Researcher: What surface does this nanobody cover on its target, an ArpU family transcriptional regulator from Paenibacillus?

The target is: MGKGKRAVQISMSIYRIDEDATKRAVEKYLIEAREYQVTEYIPMEQKITAAYEPQFRDKYAVSSPVANIAIKNVDESERRSRHVDRAERAVNRLGTLQQQLVRMRYLDDDNVSDTEVALQLGYSDRHYRRIKSLAIYRLANTLGLVVLVDEEAS

The starting binder is: QVQLVESGGGLAQAGGSLRLSCAASGRTSSLRSMAWFRQPPGKEREFVAAGYWNSDVAYYADSVKGRFTISRDNAKNTVYLQMNSLKPEDTAVYYCAASSRFGGPRSDRYYYWGQGTQVTVSS

Co-folded model of the target and the binder:
């Protein structure tokens, strides 16, 4: 006895994790956090020497270009600070071994290879890859960076 | 502005222990990392230990692993270095360092430095 349904097979969209894209998103986020710490944001400069006031277009509507640049500079600085804070909070929720791996590999220095970190931590290649994979997965979930494969599009 | 003041240095016998303290004051809420470095007589400054204000993760130079422990007390804004099983080669001026950046063992990551405390280990 049918359930009064169409004979159309229900398409169960099982979203699989795109592991490579997820890893790249997490690595990008961590590298950005490091770069925001190492590379200071260079504020946009206002070139006032070229602008003795040429005219009054609307003295009540728009603040000066200097004020607009100052607002933009504060907003970007705050955005970078939040990015770094989010990265550190996510890393702090990792287990001790995962934290050591992630901090050494991505945050503390910009030229450290996986091989160098594994050697310094005393891990075999297999153990290192497993710890790293678990750390990346947990960071992806914590930071909202999981990338899914859209199987309906394929 | 952050100011760091080391204390607890002094003279010890080989095999003895000392605990160094580093009190931070000023705008400490932005600090993320801290470290200890040392400069032995006639030698370059070298890394000893690094840690973080918001994590118990720590790194140690191979020469001090298992003998030294970095720790902190966030309520007192203070970093410690517990030095056990001291050796004459541990004789140095010890410096506390801190930064608002992620730290690690490189000295160029640290913007705030104490003036140092002398540790002398006699044989």
């Amino acid at each position: 006895m049918g359930k009064g349904k169409r004979a159309v097979q229900i398409s169960m969209s099982i979203y699989r994790i795109d592991e490579d894209a997820t890893k790249r998103a997490v690595e990008k986020y961590l590298i950005e956090a490091r770069e925001y710490q190492v590379t200071e944001y260079i504020p946009m400069e206002q070139k006032i020497t070229a602008a003795y006031e040429p005219q009054f277009r609307d003295k009540y509507a728009v603040s000066s270009p200097v004020a607009n640049i100052a607002i933009k500079n504060v907003d970007e600085s705050e955005r970078r600070s939040r990015h770094v804070d989010r990265a550190e909070r996510a890393v702090n929720r990792l287990g001790t071994l995962q934290q050591q791996l992630v901090r050494m590999r991505y945050l503390d220095d910009d030229n450290v290879s996986d091989t160098e970190v594994a050697l310094q931590l005393g891990y075999s290649d297999r153990h290192y890859r497993r710890i790293k994979s678990l750390a990346i997965y947990r960071l992806a979930n914590t930071l909202g960076l999981v990338v899914l494969v859209d199987e309906e599009a394929s | 502005q952050v100011q760091l003041v080391e204390s607890g240095g002094g003279l010890a016998q080989a095999g003895g222990s000392l605990r160094l303290s580093c009190a931070a004051s000023g705008r400490t809420s932005s600090l993320r990392s801290m470290a200890w470095f040392r400069q032995p007589p006639g030698k370059e400054r070298e890394f000893v230990a690094a840690g973080y204000w918001n994590s118990d993760v720590a790194y140690y130079a191979d020469s001090v692993k298992g003998r030294f422990t970095i720790s902190r007390d966030n309520a007192k804004n203070t970093v410690y270095l517990q030095m056990n099983s001291l050796k004459p080669e541990d004789t140095a001026v010890y410096y506390c360092a801190a930064s608002s950046r992620f730290g690690g063992p490189r000295s160029d990551r640290y913007y705030y430095w104490g003036q140092g405390t002398q540790v002398t280990v006699s044989s």

Modeller: It covers a mostly helical surface and an adjoining acidic loop, using all three CDRs. The structures and outcomes are computed, so every verdict on binding describes a predicted interface that no experiment has checked. Numbering runs sequentially along each chain, without an antibody scheme.

Researcher: Each step starts from the best design so far, the parent. What does G104S in the binder's CDR3 do?

Modeller: Predicted binding is greatly reduced. Either residue only grazes target D108, while binder Y59 trades its hydrogen bond to the target's Q100 backbone for packing against D108. That hardly explains so large a loss; perhaps the loop needs glycine's flexibility or small size.

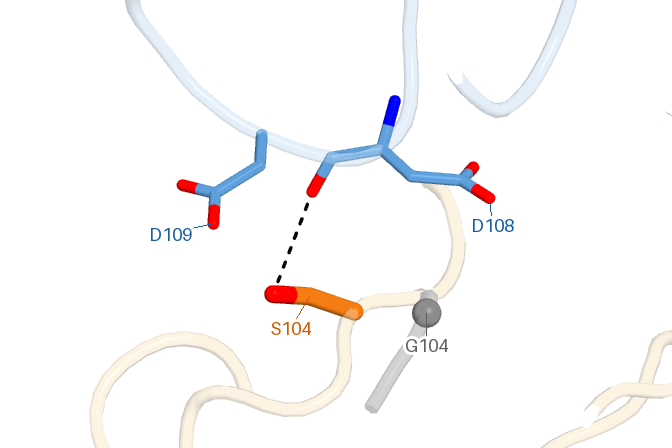
G104S near target D108 and D109, with the old side chain gray, the new one orange and target residues blue. Each close-up shows one of several predicted models, with close polar atoms joined by dashes; the text follows the consensus of the predictions, so the two can differ.

Researcher: And R101Q, in the same loop?

Modeller: Predicted binding is essentially unchanged, so the parent stays. Arginine lies against target Q37 and V38 and hydrogen-bonds to their backbones. Glutamine does so only with Q37, suggesting that the V38 contacts are dispensable.

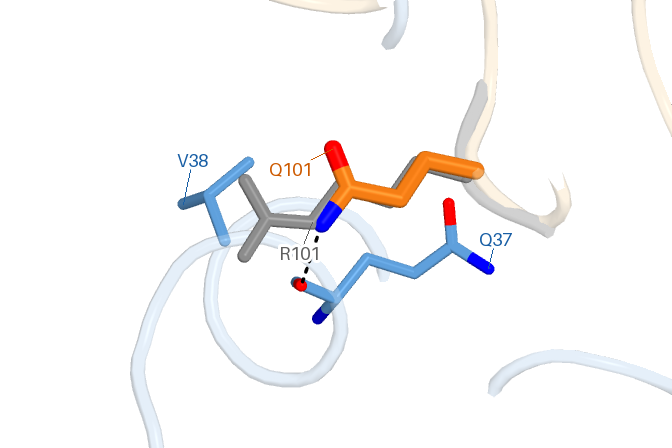
R101Q beside target Q37 and V38.

Researcher: What about P105K, also in CDR3?

Modeller: Predicted affinity rises, and this becomes the parent. Proline has no consistent target contact, and lysine just brushes target Q120. So light a touch leaves the gain largely unexplained, though removing proline may relax the loop.

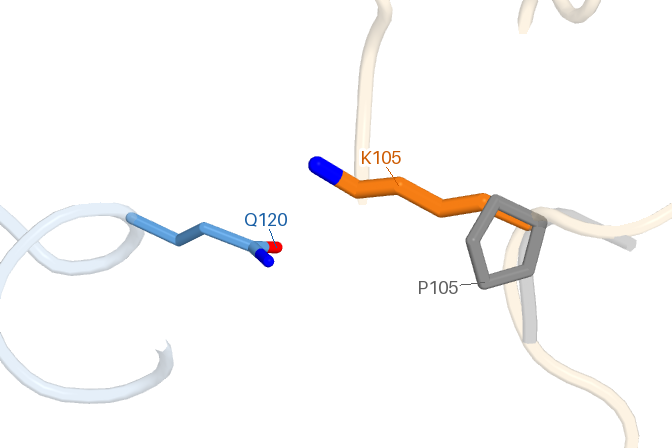
P105K with target Q120.

Researcher: How does its neighbour fare with R106K?

Modeller: It is about level by the score and is not kept. Lysine preserves arginine's salt bridge to target D109 and also rests against that residue, so positive charge appears to be what matters.

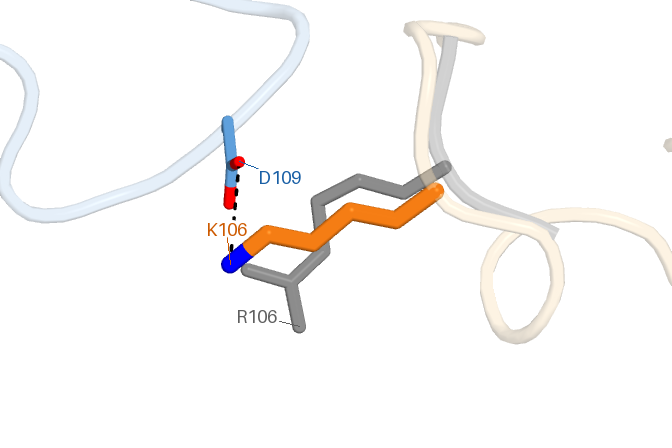
R106K beside target D109.

Researcher: What happens with Y52E in CDR2?

Modeller: The variant is far less likely to bind, by the model. Tyrosine lies against target R103 and hydrogen-bonds to target D108, whereas the glutamate variant cannot be placed reliably. Losing the ring and bringing negative charge toward an aspartate are both plausible causes.

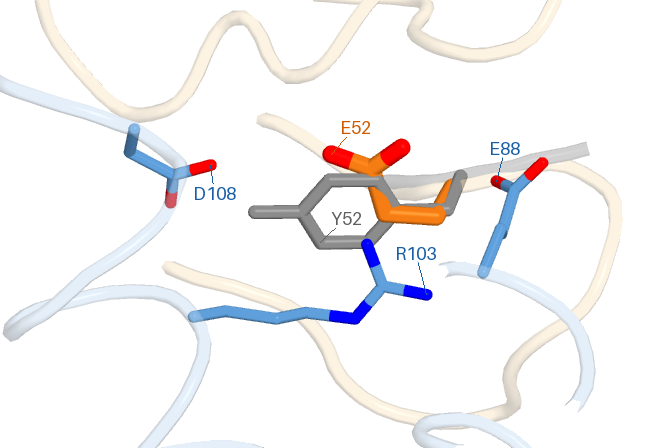
Y52E laid onto the parent's pose, with target E88, R103 and D108.

Researcher: And N54S, further along CDR2?

Modeller: Predicted binding is improved, so N54S joins P105K in the parent. The backbone hydrogen bond to target N92 survives, and serine adds hydrogen bonds to target E88 and N92. Its short hydroxyl side chain probably fits this polar spot better than the amide.

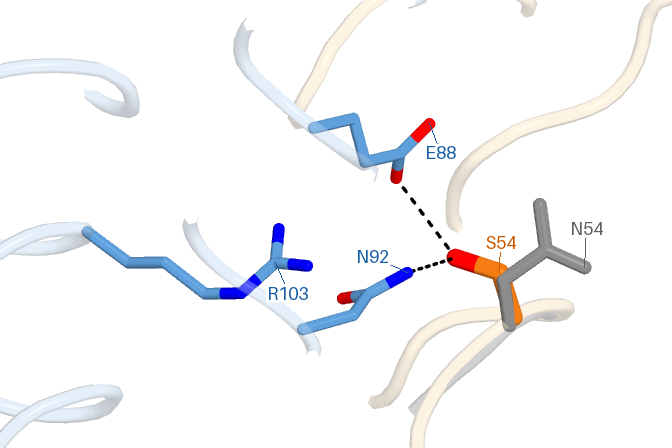
N54S among target E88, N92 and R103.

Researcher: What does F102L do in CDR3?

Modeller: Predicted affinity falls sharply. Phenylalanine nestles among target A33, Q37, V84, E88 and L107, but leucine sits against target R34, V38 and D108 instead. Binder R32 also loses its salt bridge to target E88, and binder S54 a hydrogen bond to target N92. The large ring seems to anchor the binder in a way leucine cannot.

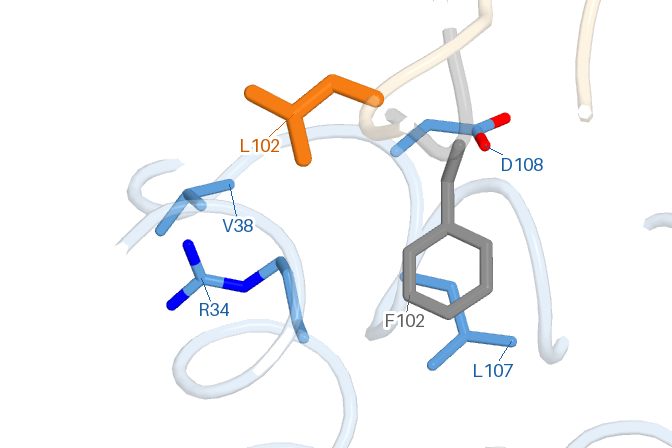
F102L with the parent laid onto the new pose, showing target R34, V38, L107 and D108.

Researcher: How about S55Y in CDR2?

Modeller: It is expected to hurt badly. Serine hydrogen-bonds to target Q99, and with tyrosine no dependable binding arrangement emerges. The ring may simply be too bulky there.

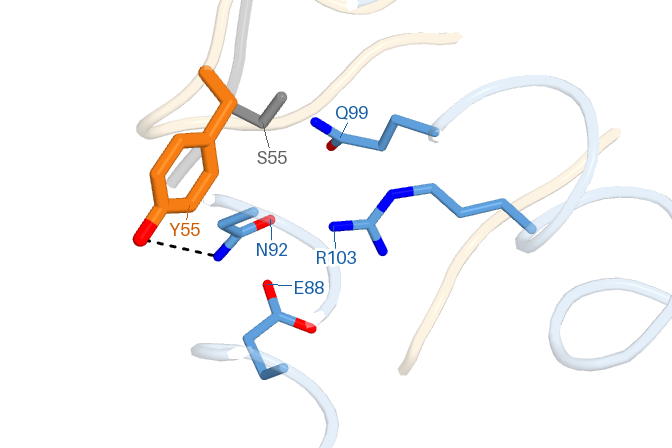
S55Y with target E88, N92, Q99 and R103.

Researcher: And R32N, over in CDR1?

Modeller: That design is far inferior by the score. Arginine's salt bridges to target D85 and E88 give way to hydrogen bonding and packing with E88 alone. The binder shifts, and although its Y52 and Y59 find new hydrogen bonds, its S54 and Y59 lose existing ones. This acidic patch apparently calls for arginine's charge and reach.

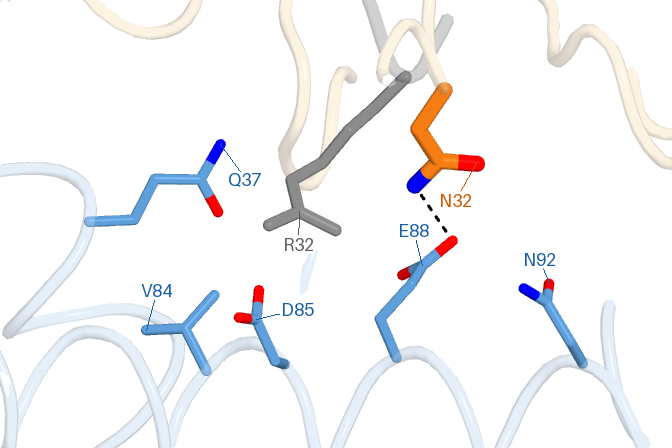
R32N with target Q37, V84, D85, E88 and N92.

Researcher: What comes of G103A in CDR3?

Modeller: Predicted affinity holds about steady, and glycine stays. Both residues only skim target D108. Elsewhere, gains may offset losses: binder K105 bonds to target Q120 and binder R106 pairs with target D110, while binder F102 leaves target A33 and binder R109 loses its salt bridge to target D109.

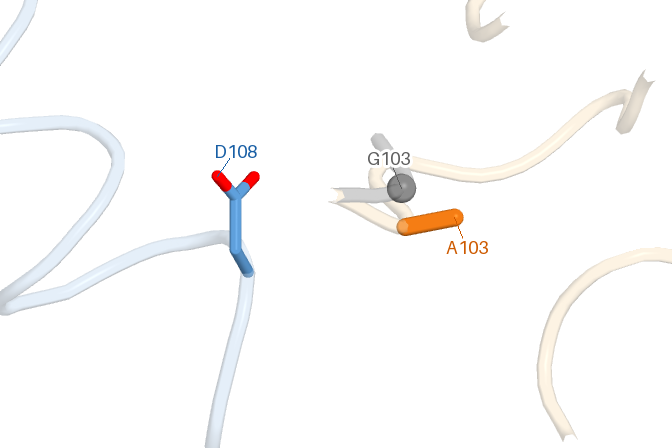
G103A near target D108.

Researcher: What does R106K do now that the parent carries N54S?

Modeller: Predicted binding is again about unchanged, and arginine remains. As before, lysine leans on target D109 and maintains the salt bridge.

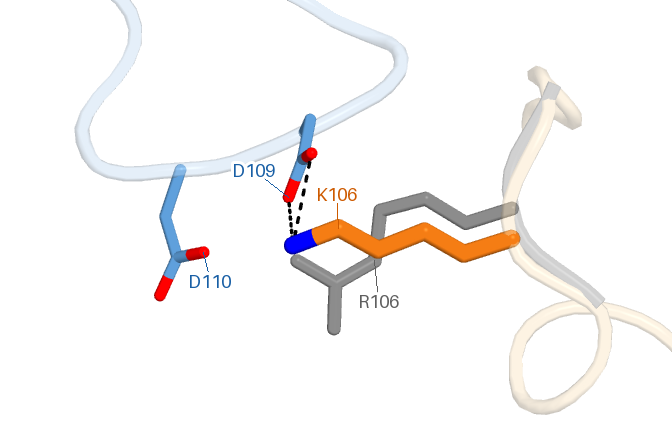
R106K beside target D109 and D110.

Researcher: And R109K, later in CDR3?

Modeller: It is about as likely to bind, by the model, and is not adopted. Arginine forms salt bridges with target D109 and D110 and hydrogen-bonds to the target's D108 backbone. Lysine packs and pairs with D109 only, which seems sufficient.

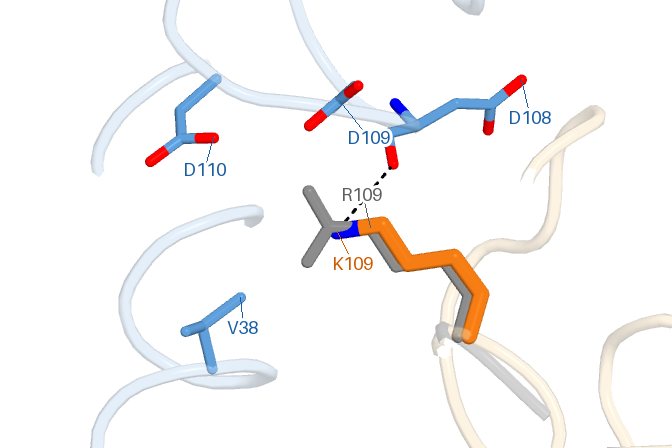
R109K with target V38, D108, D109 and D110.

Researcher: What about R101L?

Modeller: It is expected neither to help nor to hurt, so the parent stands. Here arginine rests against target Q37 and V38. Leucine keeps the Q37 contact, and binder K105 gains a hydrogen bond to target Q120. Together with the glutamine result, this suggests position 101 needs no charge.

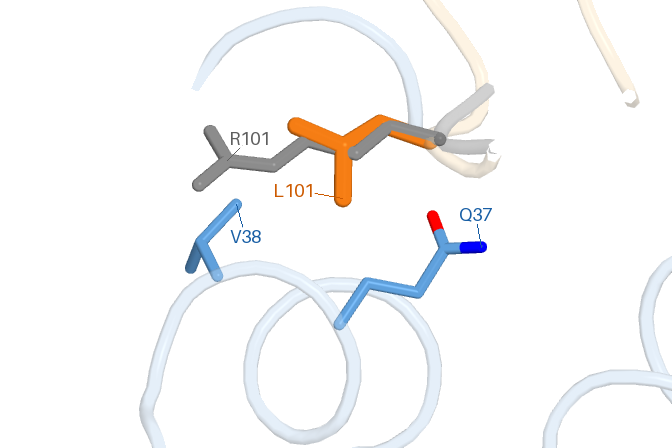
R101L beside target Q37 and V38.

Researcher: And S100T, next door?

Modeller: The score puts it roughly even with the parent, which is retained. Serine's backbone hydrogen bond to target Q37 gives way to a glancing contact, so that bond probably contributes little.

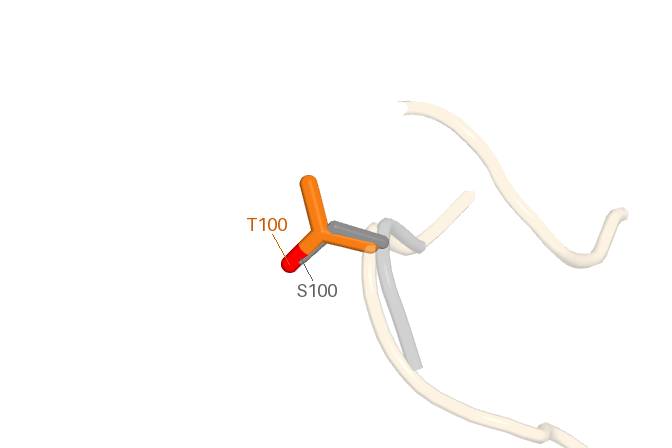
S100T, with no target residue close enough to be drawn.

Researcher: What does Y52Q do in CDR2?

Modeller: Predicted binding is reduced, though less than with glutamate. Glutamine still lies against target R103 and adds a hydrogen bond to it, but loses tyrosine's bond to target D108. Binder Y59 switches its hydrogen bond from the target's Q100 backbone to D108, and binder K105 gains one to target Q120. Both replacements suggest that tyrosine's ring and hydroxyl matter, with negative charge an extra penalty.

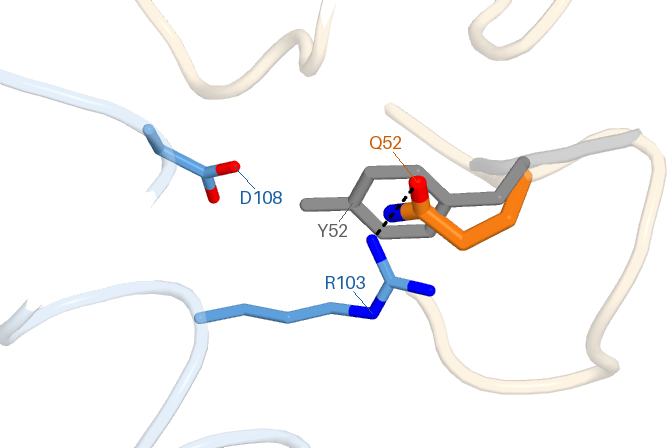
Y52Q beside target R103 and D108.

Researcher: Which design is best overall?

Modeller: The one carrying P105K and N54S. It is superior to the start by the score, and its interface is predicted with moderate confidence.

Its sequence is: QVQLVESGGGLAQAGGSLRLSCAASGRTSSLRSMAWFRQPPGKEREFVAAGYWSSDVAYYADSVKGRFTISRDNAKNTVYLQMNSLKPEDTAVYYCAASSRFGGKRSDRYYYWGQGTQVTVSS

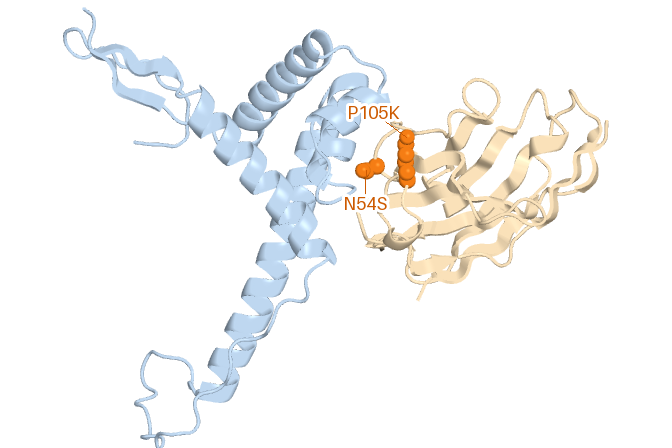
The whole final complex, with the target pale blue, the binder pale orange and the side chains from N54S and P105K as orange spheres.

Researcher: So what does this target want from a binder?

Modeller: The predictions favor a large aromatic ring at binder position 102, against the target's helices, and a long, positive side chain at 32, facing target D85 and E88. In CDR2 they favor tyrosine at 52, spanning target R103 and D108, and small hydroxyl side chains at 54 and 55, bonding to target E88, N92 and Q99. Binder V57 and Y59 also cover the surface around target Q100, but no substitution tests them.

In CDR3, the model prefers glycine at 104 and lysine over proline at 105. Arginine or lysine serves at 106 and 109, opposite the target's acidic loop, while binder positions 100, 101 and 103 tolerate the substitutions tried. The predictions argue against replacing the rings at 52 or 102, putting an acid at 52, adding bulk at 55 or 104, or making 32 short and neutral.